The starting design is an antibody Fv that sits on a largely hydrophobic surface of its target, a Gfo/Idh/MocA-like oxidoreductase N-terminal domain-containing protein from Pseudomonadota. All structures and binding effects described here are computed predictions, not experimental findings.

Target: MKKINVAIVGSGYSTRIFHVPFFKNDHRFNVIKFFERSTTRALAWFPNIDIVSNFEKLLTDEVDLIVISQ

Starting design: VH: EVQLVQSGAEVKKPGASVKVSCKASGYDFTIRQTHWVRQAPGQGLEWIGGILPVLGIIKYRQKFQGRVTMTADTSTSTVYMELSSLRSEDTAVYYCARLRESVVFGDGDATFDVWGQGTLVTVSS VL: DVQVTQSPSSLSASVGDRVTITCRSSQSILNIFGKLQLSWYLHKPGKAPQLLIYEASNRASGVPDRFSGSGSGTDFTLTISSLQPEDFATYYCMQGYSGSWTFGQGTKVEIK

In silico complex, binder last:
């Protein structure tokens, strides 16, 4: 079974309420990165998650799907 | 070879429906958005809508809301666009196109990098 | 909805000419990554549209370097530095800001 590697942009309200619960509870997905400009809020949801502050580090071959909080 | 291959030309009467297929190969179509664009004779390009199969997220241009349905079949790597209640002004070449980046709908990518060959749909009495 | 207005609607040119086509958006189309959400396409009758330029200025893979794009704010330009026989076509700009996709009216480039 191949999981879909997900990177999430932002750690605000929509991310906390909608995106994190959705992807965390669906076996198809593996959240592997977060983009946060200056914070590390994602550690509260994913203790060992890779948090990047540079969009270039977000856009790597290992990332299959980018989720942008709106 | 990344490519999109569409079903053949269709001739329909007013009031009928048409379902155009777009088969993806060379990539995982479930994590990419597939969009539909048409060109009526003597007109420019017009966006219809798009689908992200993995999440079942679909967006239609408001003009087409209620007449268009987009679906995907994972087993055949095929996206479908069905347009109902056809009128003569729906005569056009219909294209499917892939969004360049693997993103969920939103502020991310505005670019169609791969296009199907087009499907002529003619609506006439 | 963001509108894009393209000009001219048509032009006649000879092989070797420099051609400039403009596109104006009704508002800023800069996304959260700082990338301008404007692309340019070439379209010939009976063929699929072909991506030329994305993010206002980046050439797509396999596109000759005679094609260039530029722009800032709401004003964008496609330039063909030396027109070739295969470049006679209709050109479209497209914006895709905020989940809405809109094409310009098209510019038909015809042989003189």
């Amino acid at each position: 079974m191949k999981k879909i590697n997900v990177a999430i942009v932002g750690s605000g309200y929509s991310t906390r309420i909608f995106h994190v619960p959705f992807f965390k509870n669906d076996h198809r997905f593996n959240v592997i990165k977060f983009f946060e400009r200056s914070t590390t809020r994602a550690l509260a949801w994913f203790p060992n998650i890779d948090i990047v502050s540079n969009f270039e580090k977000l856009l790597t071959d290992e990332v299959d799907l980018i989720v942008i909080s709106q | 070879e990344v490519q999109l291959v569409q079903s053949g030309a269709e001739v329909k009467k007013p009031g009928a429906s048409v379902k155009v297929s777009c088969k993806a190969s060379g990539y995982d179509f479930t994590i990419r958005q597939t969009h539909w664009v048409r060109q009526a004779p003597g007109q420019g390009l017009e966006w219809i809508g798009g689908i992200l199969p993995v999440l079942g997220i679909i967006k239609y241009r408001q003009k087409f809301q209620g007449r268009v349905t987009m679906t995907a079949d994972t087993s055949t790597s095929t996206v479908y666009m069905e347009l109902s209640s056809l009128r003569s002004e729906d005569t056009a070449v219909y294209y499917c196109a892939r969004l360049r980046e693997s993103v969920v709908f939103g502020d991310g990518d505005a670019t169609f990098d791969v296009w199907g060959q087009g499907t002529l749909v003619t609506v006439s009495s | 909805d963001v509108q894009v207005t393209q000009s001219p609607s048509s032009l006649s040119a000879s092989v070797g000419d420099r051609v400039t086509i403009t596109c104006r958006s009704s508002q800023s189309i800069l996304n959260i990554f700082g990338k301008l959400q404007l692309s340019w396409y070439l379209h010939k009758p009976g063929k699929a549209p072909q991506l030329l330029i994305y993010e206002a200025s980046n050439r797509a893979s396999g596109v000759p370097d005679r094609f260039s794009g530029s722009g800032s704010g709401t004003d964008f330009t496609l330039t063909i530095s030396s027109l070739q026989p295969e470049d006679f076509a209709t050109y479209y700009c497209m914006q895709g800001y905020s989940g809405s996709w809109t094409f310009g009216q098209g510019t038909k480039v015809e042989i003189k």

Binder residues carry H: or L: for the heavy or light chain, and target residues have no prefix. Numbering runs sequentially along each chain.

In CDR-H3, H:S102 and H:V104 form backbone hydrogen bonds with I66, in a target strand. H:I31 in CDR-H1 meets I4 and D64. In CDR-H2, H:V54 and H:L55 rest against F29, and the H:V54 backbone bonds to R28. CDR-L1 covers I68 with L:I32 and L:F33.

## Mutant 1

H:V104I, H:G106L and H:G108Y enlarge three CDR-H3 residues. The valine lies against L65, H:G106 grazes Q70, and H:G108 has no lasting contact. The binder is predicted to fall far short of the starting design. No reliable pose emerges. Crowding or lost glycine flexibility may be responsible, but the replacements cannot be judged separately.

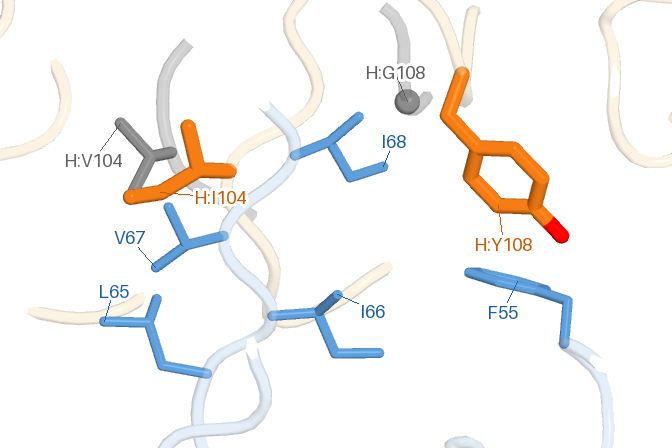
H:V104I and H:G108Y near F55 and L65 to I68, with old side chains gray, new ones orange and target residues blue. These views use one predicted model apiece and draw its polar contacts as dashes; the text goes by what most predictions agree on, which may be fewer bonds.

## Mutant 2

H:L55N, H:V103W and L:F33W alter three loops. The leucine contacts F22 and F29, the valine brushes I66, and the phenylalanine meets V9, F55 and I68. The modelled interface is far less stable than the starting one. The binder cannot be placed confidently, so contacts offer no explanation.

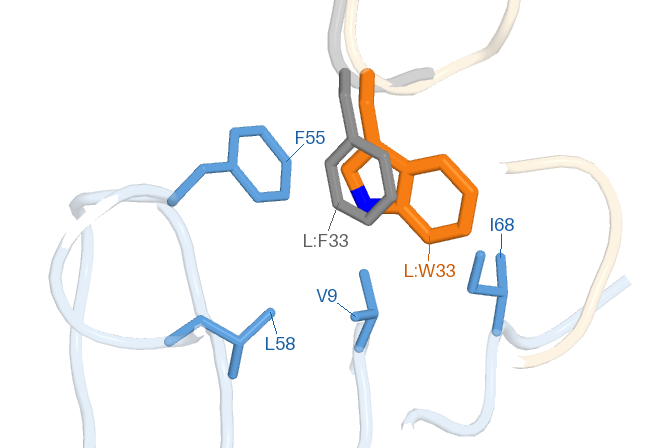
L:F33W laid onto the earlier pose, near V9, F55, L58 and I68.

## Mutant 3

L:I32F puts a ring where isoleucine touches I68. The predicted interaction matches that of the starting design. The ring meets V9, F35 and F55 instead, apparently trading one hydrophobic contact for others of similar worth.

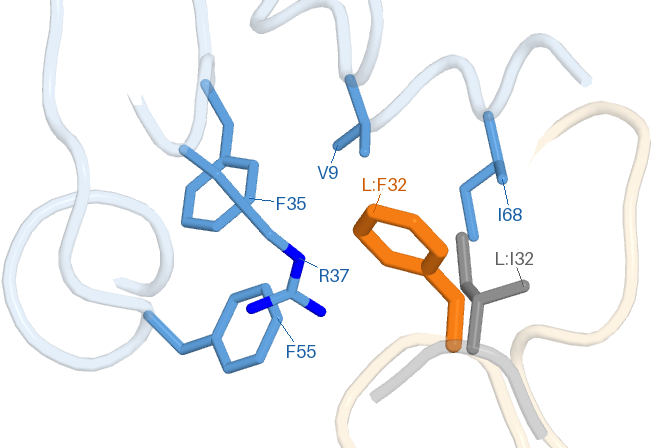
L:I32F with V9, F35, F55 and I68.

## Mutant 4

H:G108I adds a side chain where glycine makes no lasting contact. The complex is expected to form about as readily as before. The isoleucine reaches I66 and I68 while L:I32 loses I68, so gain and loss may cancel.

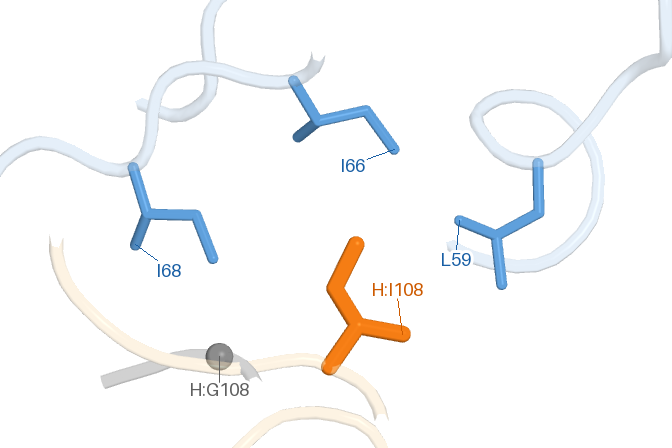
H:G108I with L59, I66 and I68.

## Mutant 5

H:S102A removes a hydroxyl that bonds to the D64 backbone, from a residue that also touches L65. Predicted binding holds steady. Alanine keeps the L65 contact and the backbone bond to I66, suggesting that the hydroxyl adds little.

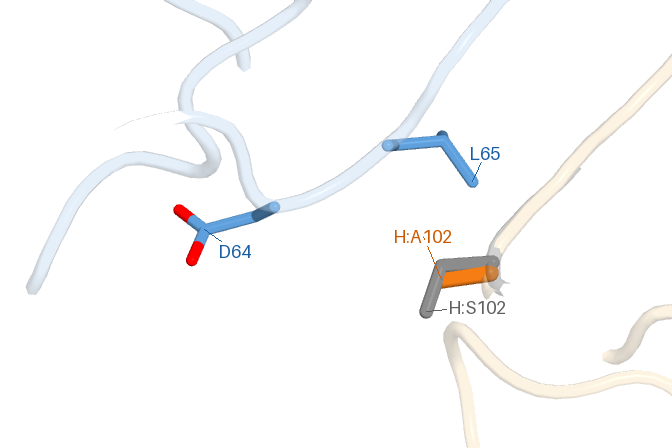
H:S102A beside D64 and L65.

## Mutant 6

H:D107V replaces a CDR-H3 aspartate that only skims I68 and Q70. This mutant is dropped, with weaker predicted binding than the starting design. Valine does settle against I68, so the contacts do not explain the loss. Aspartate may better suit the loop's shape or its exposure to water.

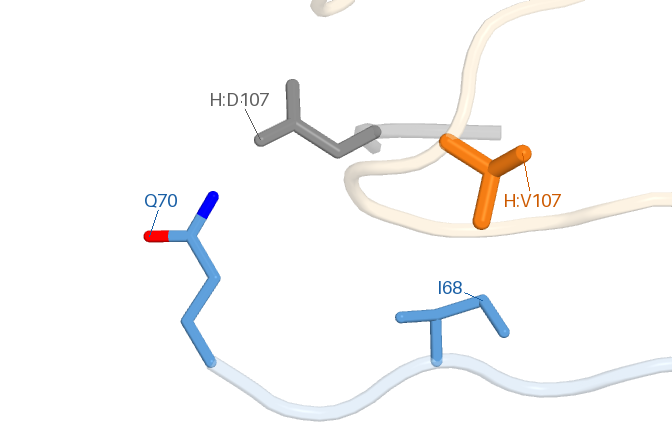
H:D107V near I68 and Q70.

## Mutant 7

H:L55N, now alone, puts a polar amide where leucine lies against F22 and F29. The binder is predicted to underperform the starting design. Asparagine keeps F22 but loses F29, while L:F33 gains L59 and L:I32 loses I68. This aromatic patch probably favors leucine's broad nonpolar surface over an amide that is costly to bury.

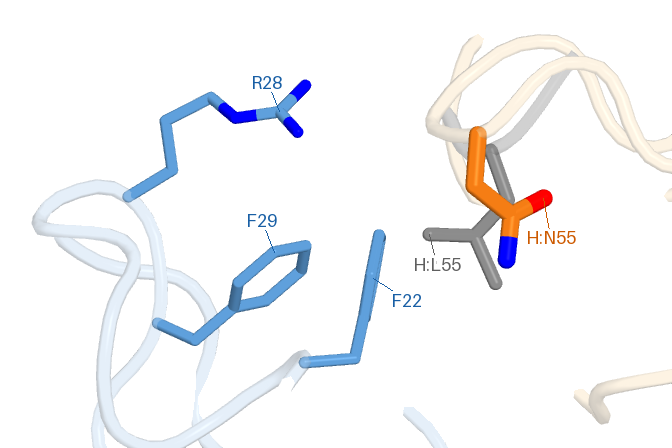
H:L55N with F22, R28 and F29.

## Mutant 8

H:E101Y replaces a CDR-H3 glutamate that has no steady partner on the target. The modelled interface is more stable, and this becomes the best design so far. Tyrosine lies against the helical residues F55 and L59, probably covering hydrophobic surface that a carboxylate suits poorly. CDR-L1 also adjusts: L:I32 leaves I68 and forms a backbone hydrogen bond to R37, L:F33 gains F35, and L:K35 meets F55.

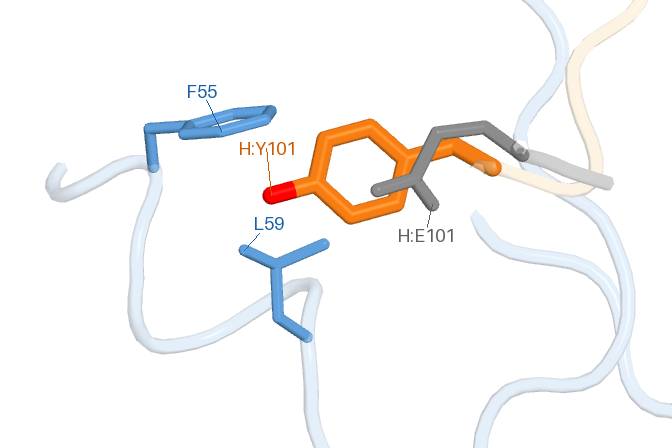
H:E101Y beside F55 and L59.

## Mutant 9

H:D28N and H:I31V in CDR-H1 accompany H:L99A in CDR-H3. Only the isoleucine has steady contacts, with I4 and D64. The predicted interaction is weaker than that of the best design so far. Valine keeps both contacts, H:Y101 gains I66, and H:S102 loses its bond to D64. That bond seems dispensable in mutant 5, so the cause may lie in how the loops are supported.

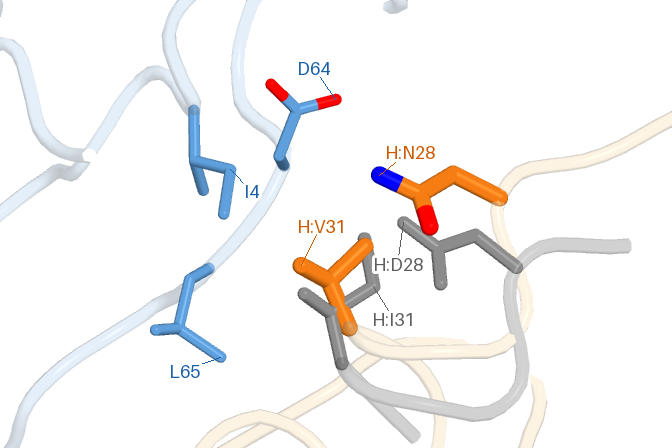
H:I31V and H:D28N with I4, D64 and L65.

## Mutant 10

H:V104A trims a valine that now touches L65 and V67 and pairs its backbone with I66 and I68. The complex is predicted to form more readily, and the replacement is carried forward with H:E101Y. Alanine retains the backbone bonds and V67 but gives up L65, and L:F33 loses I68. A small side chain may let the two backbones pair with less strain.

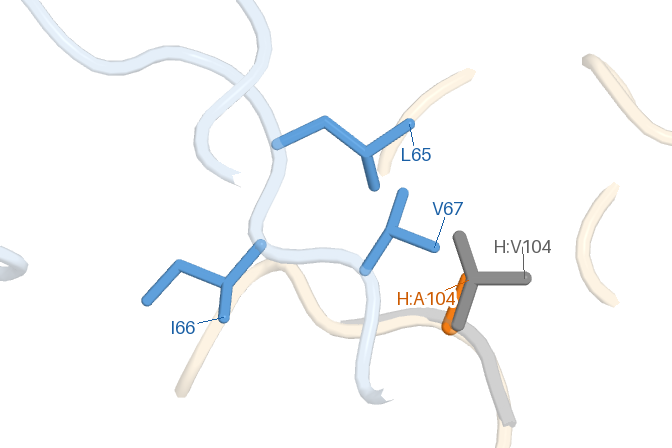
H:V104A along L65, I66 and V67.

## Mutant 11

H:Q33P replaces a CDR-H1 glutamine with no lasting target contact. Predicted binding weakens sharply. Proline makes no steady contact either, yet H:Y101 loses F55 and H:A104 loses V67, while H:V103 and L:F33 gain I68. Proline restricts the backbone and lacks an amide hydrogen, so it may distort the support for neighboring loops.

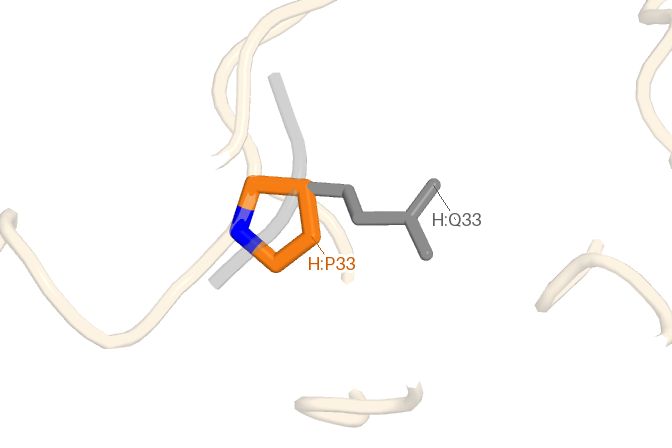
H:Q33P, with no target residue close enough to draw.

## Mutant 12

H:S102A returns on the best design so far, where serine still bonds to the backbones of D64 and I66. The mutant shows no clear gain or loss in predicted binding. Alanine keeps the I66 bond and picks up L65, which may offset the missing hydroxyl.

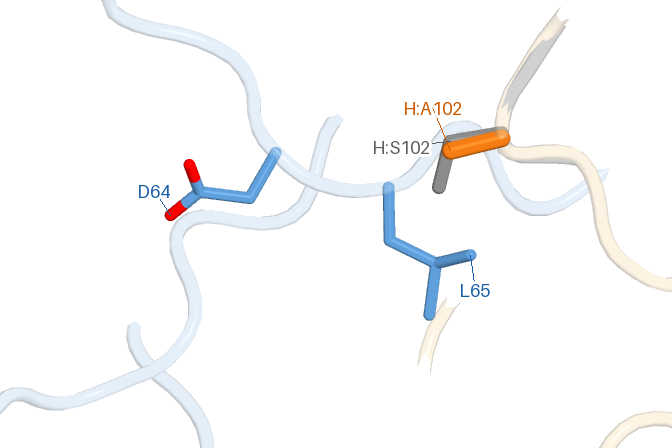
H:S102A with D64 and L65.

## Mutant 13

H:Y101R, H:A104R and L:I32Q introduce charged or polar side chains. The tyrosine covers F55 and L59, the alanine pairs with I66 and I68, and the isoleucine backbone bonds to R37. The binder is predicted to trail the best design so far by a wide margin.

L:Q32 keeps the R37 bond, but H:R101 loses F55 and H:R104 loses the I68 bond. H:F105 also leaves H19 and V67, and L:F33 leaves L58. Long, charged arginines probably fit this nonpolar surface badly, though no replacement is isolated.

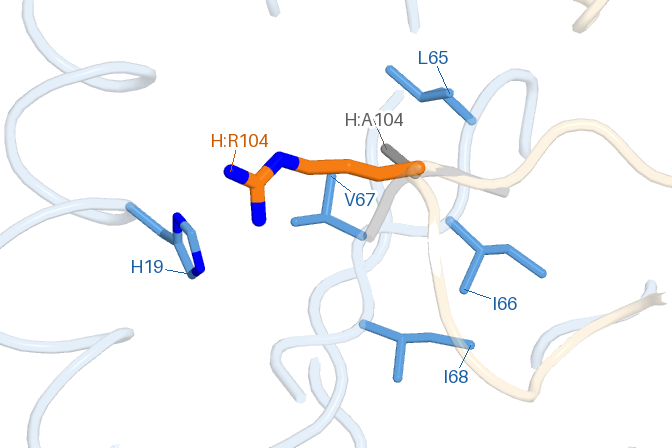
H:A104R near H19 and L65 to I68.

## Mutant 14

H:I31V, H:S102A and H:G108I combine replacements seen earlier. The isoleucine touches I4 and D64, the serine bonds to D64 and I66, and the glycine grazes I68. The modelled interface is more stable, and all three join the best design so far.

H:V31 keeps I4, H:A102 meets L65 while holding the I66 bond, and H:I108 bridges F55 and I68. H:V103 gains I68, although H:A104 loses V67 and L:K35 loses F55. More continuous hydrophobic cover may explain the gain, but the credit belongs to the combination.

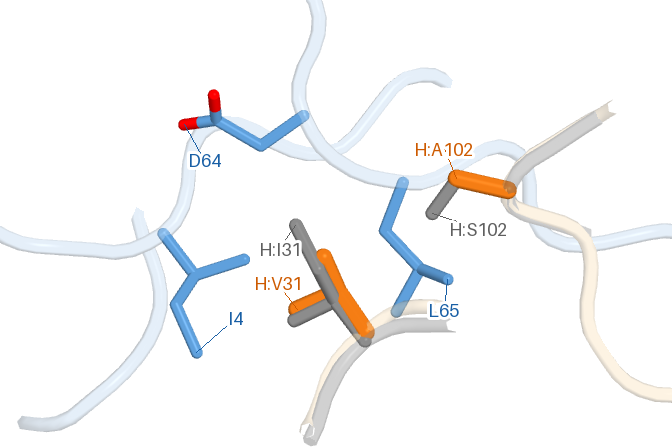
H:S102A and H:I31V with I4, D64 and L65.

## Mutant 15

H:V103T, H:G106A and L:K35S replace a valine lying on I66 and I68, a glycine skimming I68, and a lysine salt-bridged to E56. The computed interaction is weaker than that of the best design so far. Threonine keeps only I68, alanine meets I68, and serine has no steady partner. Among other shifts, H:Y101 loses F55 and H:I108 moves from I68 to I66. Both the missing salt bridge and the disturbed packing may contribute.

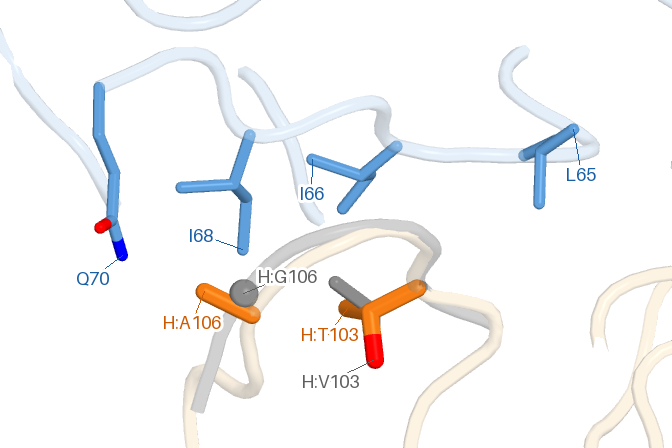
H:V103T and H:G106A near L65, I66, I68 and Q70.

## Mutant 16

H:G106Y accompanies L:I32M and L:F33L. The glycine brushes I68, the isoleucine backbone bonds to R37, and the phenylalanine nestles among V9, F35, F55 and L58. The complex is expected to form less readily. Tyrosine reaches I68 and Q70, methionine trades R37 for I68, and leucine retains only F55. The new contacts plausibly fail to make up for the lost ring and hydrogen bond.

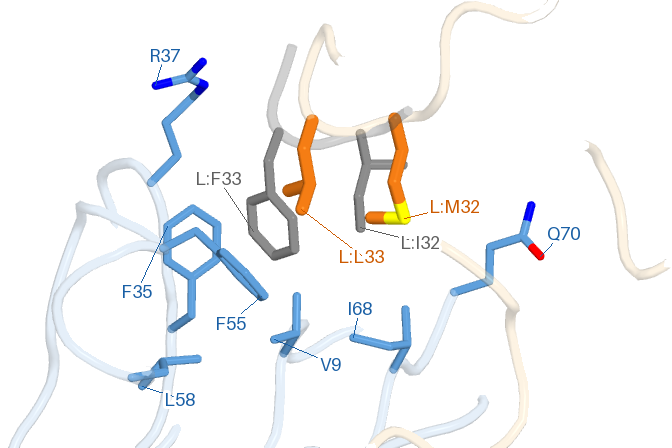
L:F33L and L:I32M with V9, F35, R37, F55, L58 and I68.

## Mutant 17

H:L55V, H:Y101Q and H:F105R alter three packing sites. The leucine meets F22, F23 and F29, the tyrosine F55 and L59, and the phenylalanine H19, F23 and V67. Predicted binding weakens greatly. Valine reaches only F22, glutamine scarcely meets L59, and arginine turns to I68, while H:A104 loses its I68 bond. The combined loss of hydrophobic cover is the likely cause.

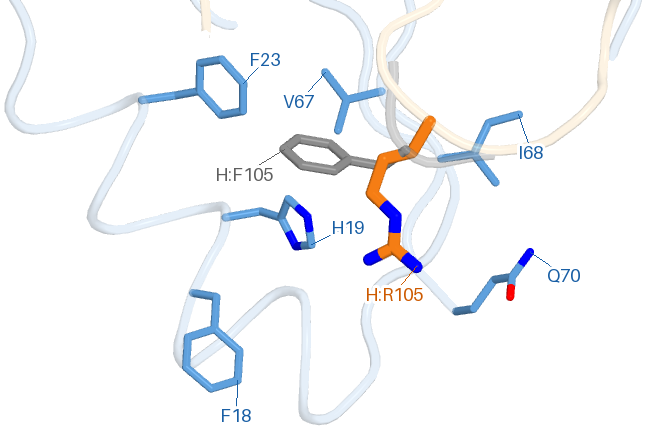
H:F105R with H19, F23, V67 and I68.

## Mutant 18

H:A102T enlarges an alanine that touches L65 and pairs with I66. This mutant is dropped, with far weaker predicted binding than the best design so far. Threonine keeps the I66 bond and restores the one to D64, but loses L65, and H:V103 loses I66. Since serine is tolerated here, the extra branching methyl is a likelier problem than the hydroxyl.

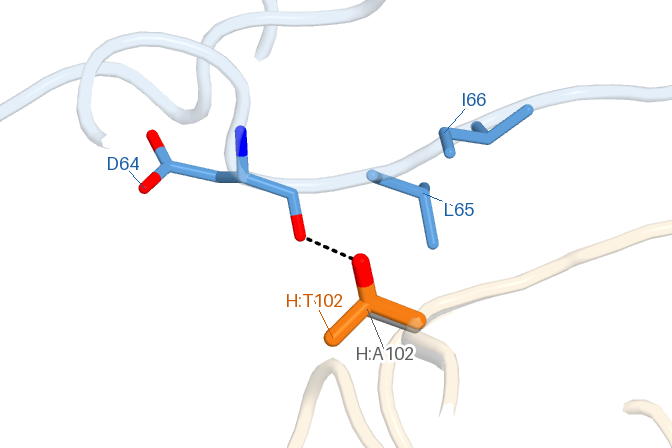
H:A102T beside D64, L65 and I66.

## The resulting design

The best design overall is mutant 14, carrying H:I31V, H:E101Y, H:S102A, H:V104A and H:G108I. Its interface is modelled with confidence, and its predicted binding is far better than at the start.

Final design: VH: EVQLVQSGAEVKKPGASVKVSCKASGYDFTVRQTHWVRQAPGQGLEWIGGILPVLGIIKYRQKFQGRVTMTADTSTSTVYMELSSLRSEDTAVYYCARLRYAVAFGDIDATFDVWGQGTLVTVSS VL: DVQVTQSPSSLSASVGDRVTITCRSSQSILNIFGKLQLSWYLHKPGKAPQLLIYEASNRASGVPDRFSGSGSGTDFTLTISSLQPEDFATYYCMQGYSGSWTFGQGTKVEIK

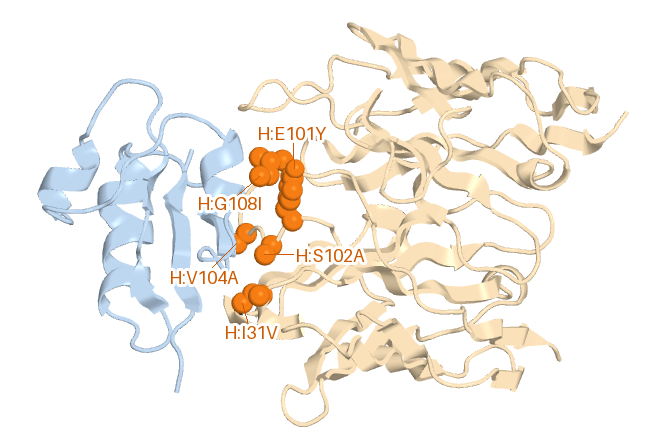
The final complex, with the target pale blue, the binder pale orange and side chains that differ from the start as orange spheres.

The predictions favor a binder that pairs its CDR-H3 backbone with I66 and I68 and surrounds that pairing with nonpolar side chains. The pairing residues do best small: alanine or serine at H:102, and alanine at H:104. Tyrosine at H:101, covering F55 and L59, and leucine at H:55, against F22, F23 and F29, each have support from a single replacement.

Evidence from combined replacements also favors aromatic rings at H:105 and L:33, aliphatic side chains at H:103 and H:108, and lysine at L:35 facing E56. The predictions argue against charged or polar residues at the hydrophobic anchors, branching or bulk at the pairing positions, proline at H:33, and valine in place of H:D107. An added hydrophobic contact is not enough in itself, and seems to help only when the neighboring loops can accommodate it.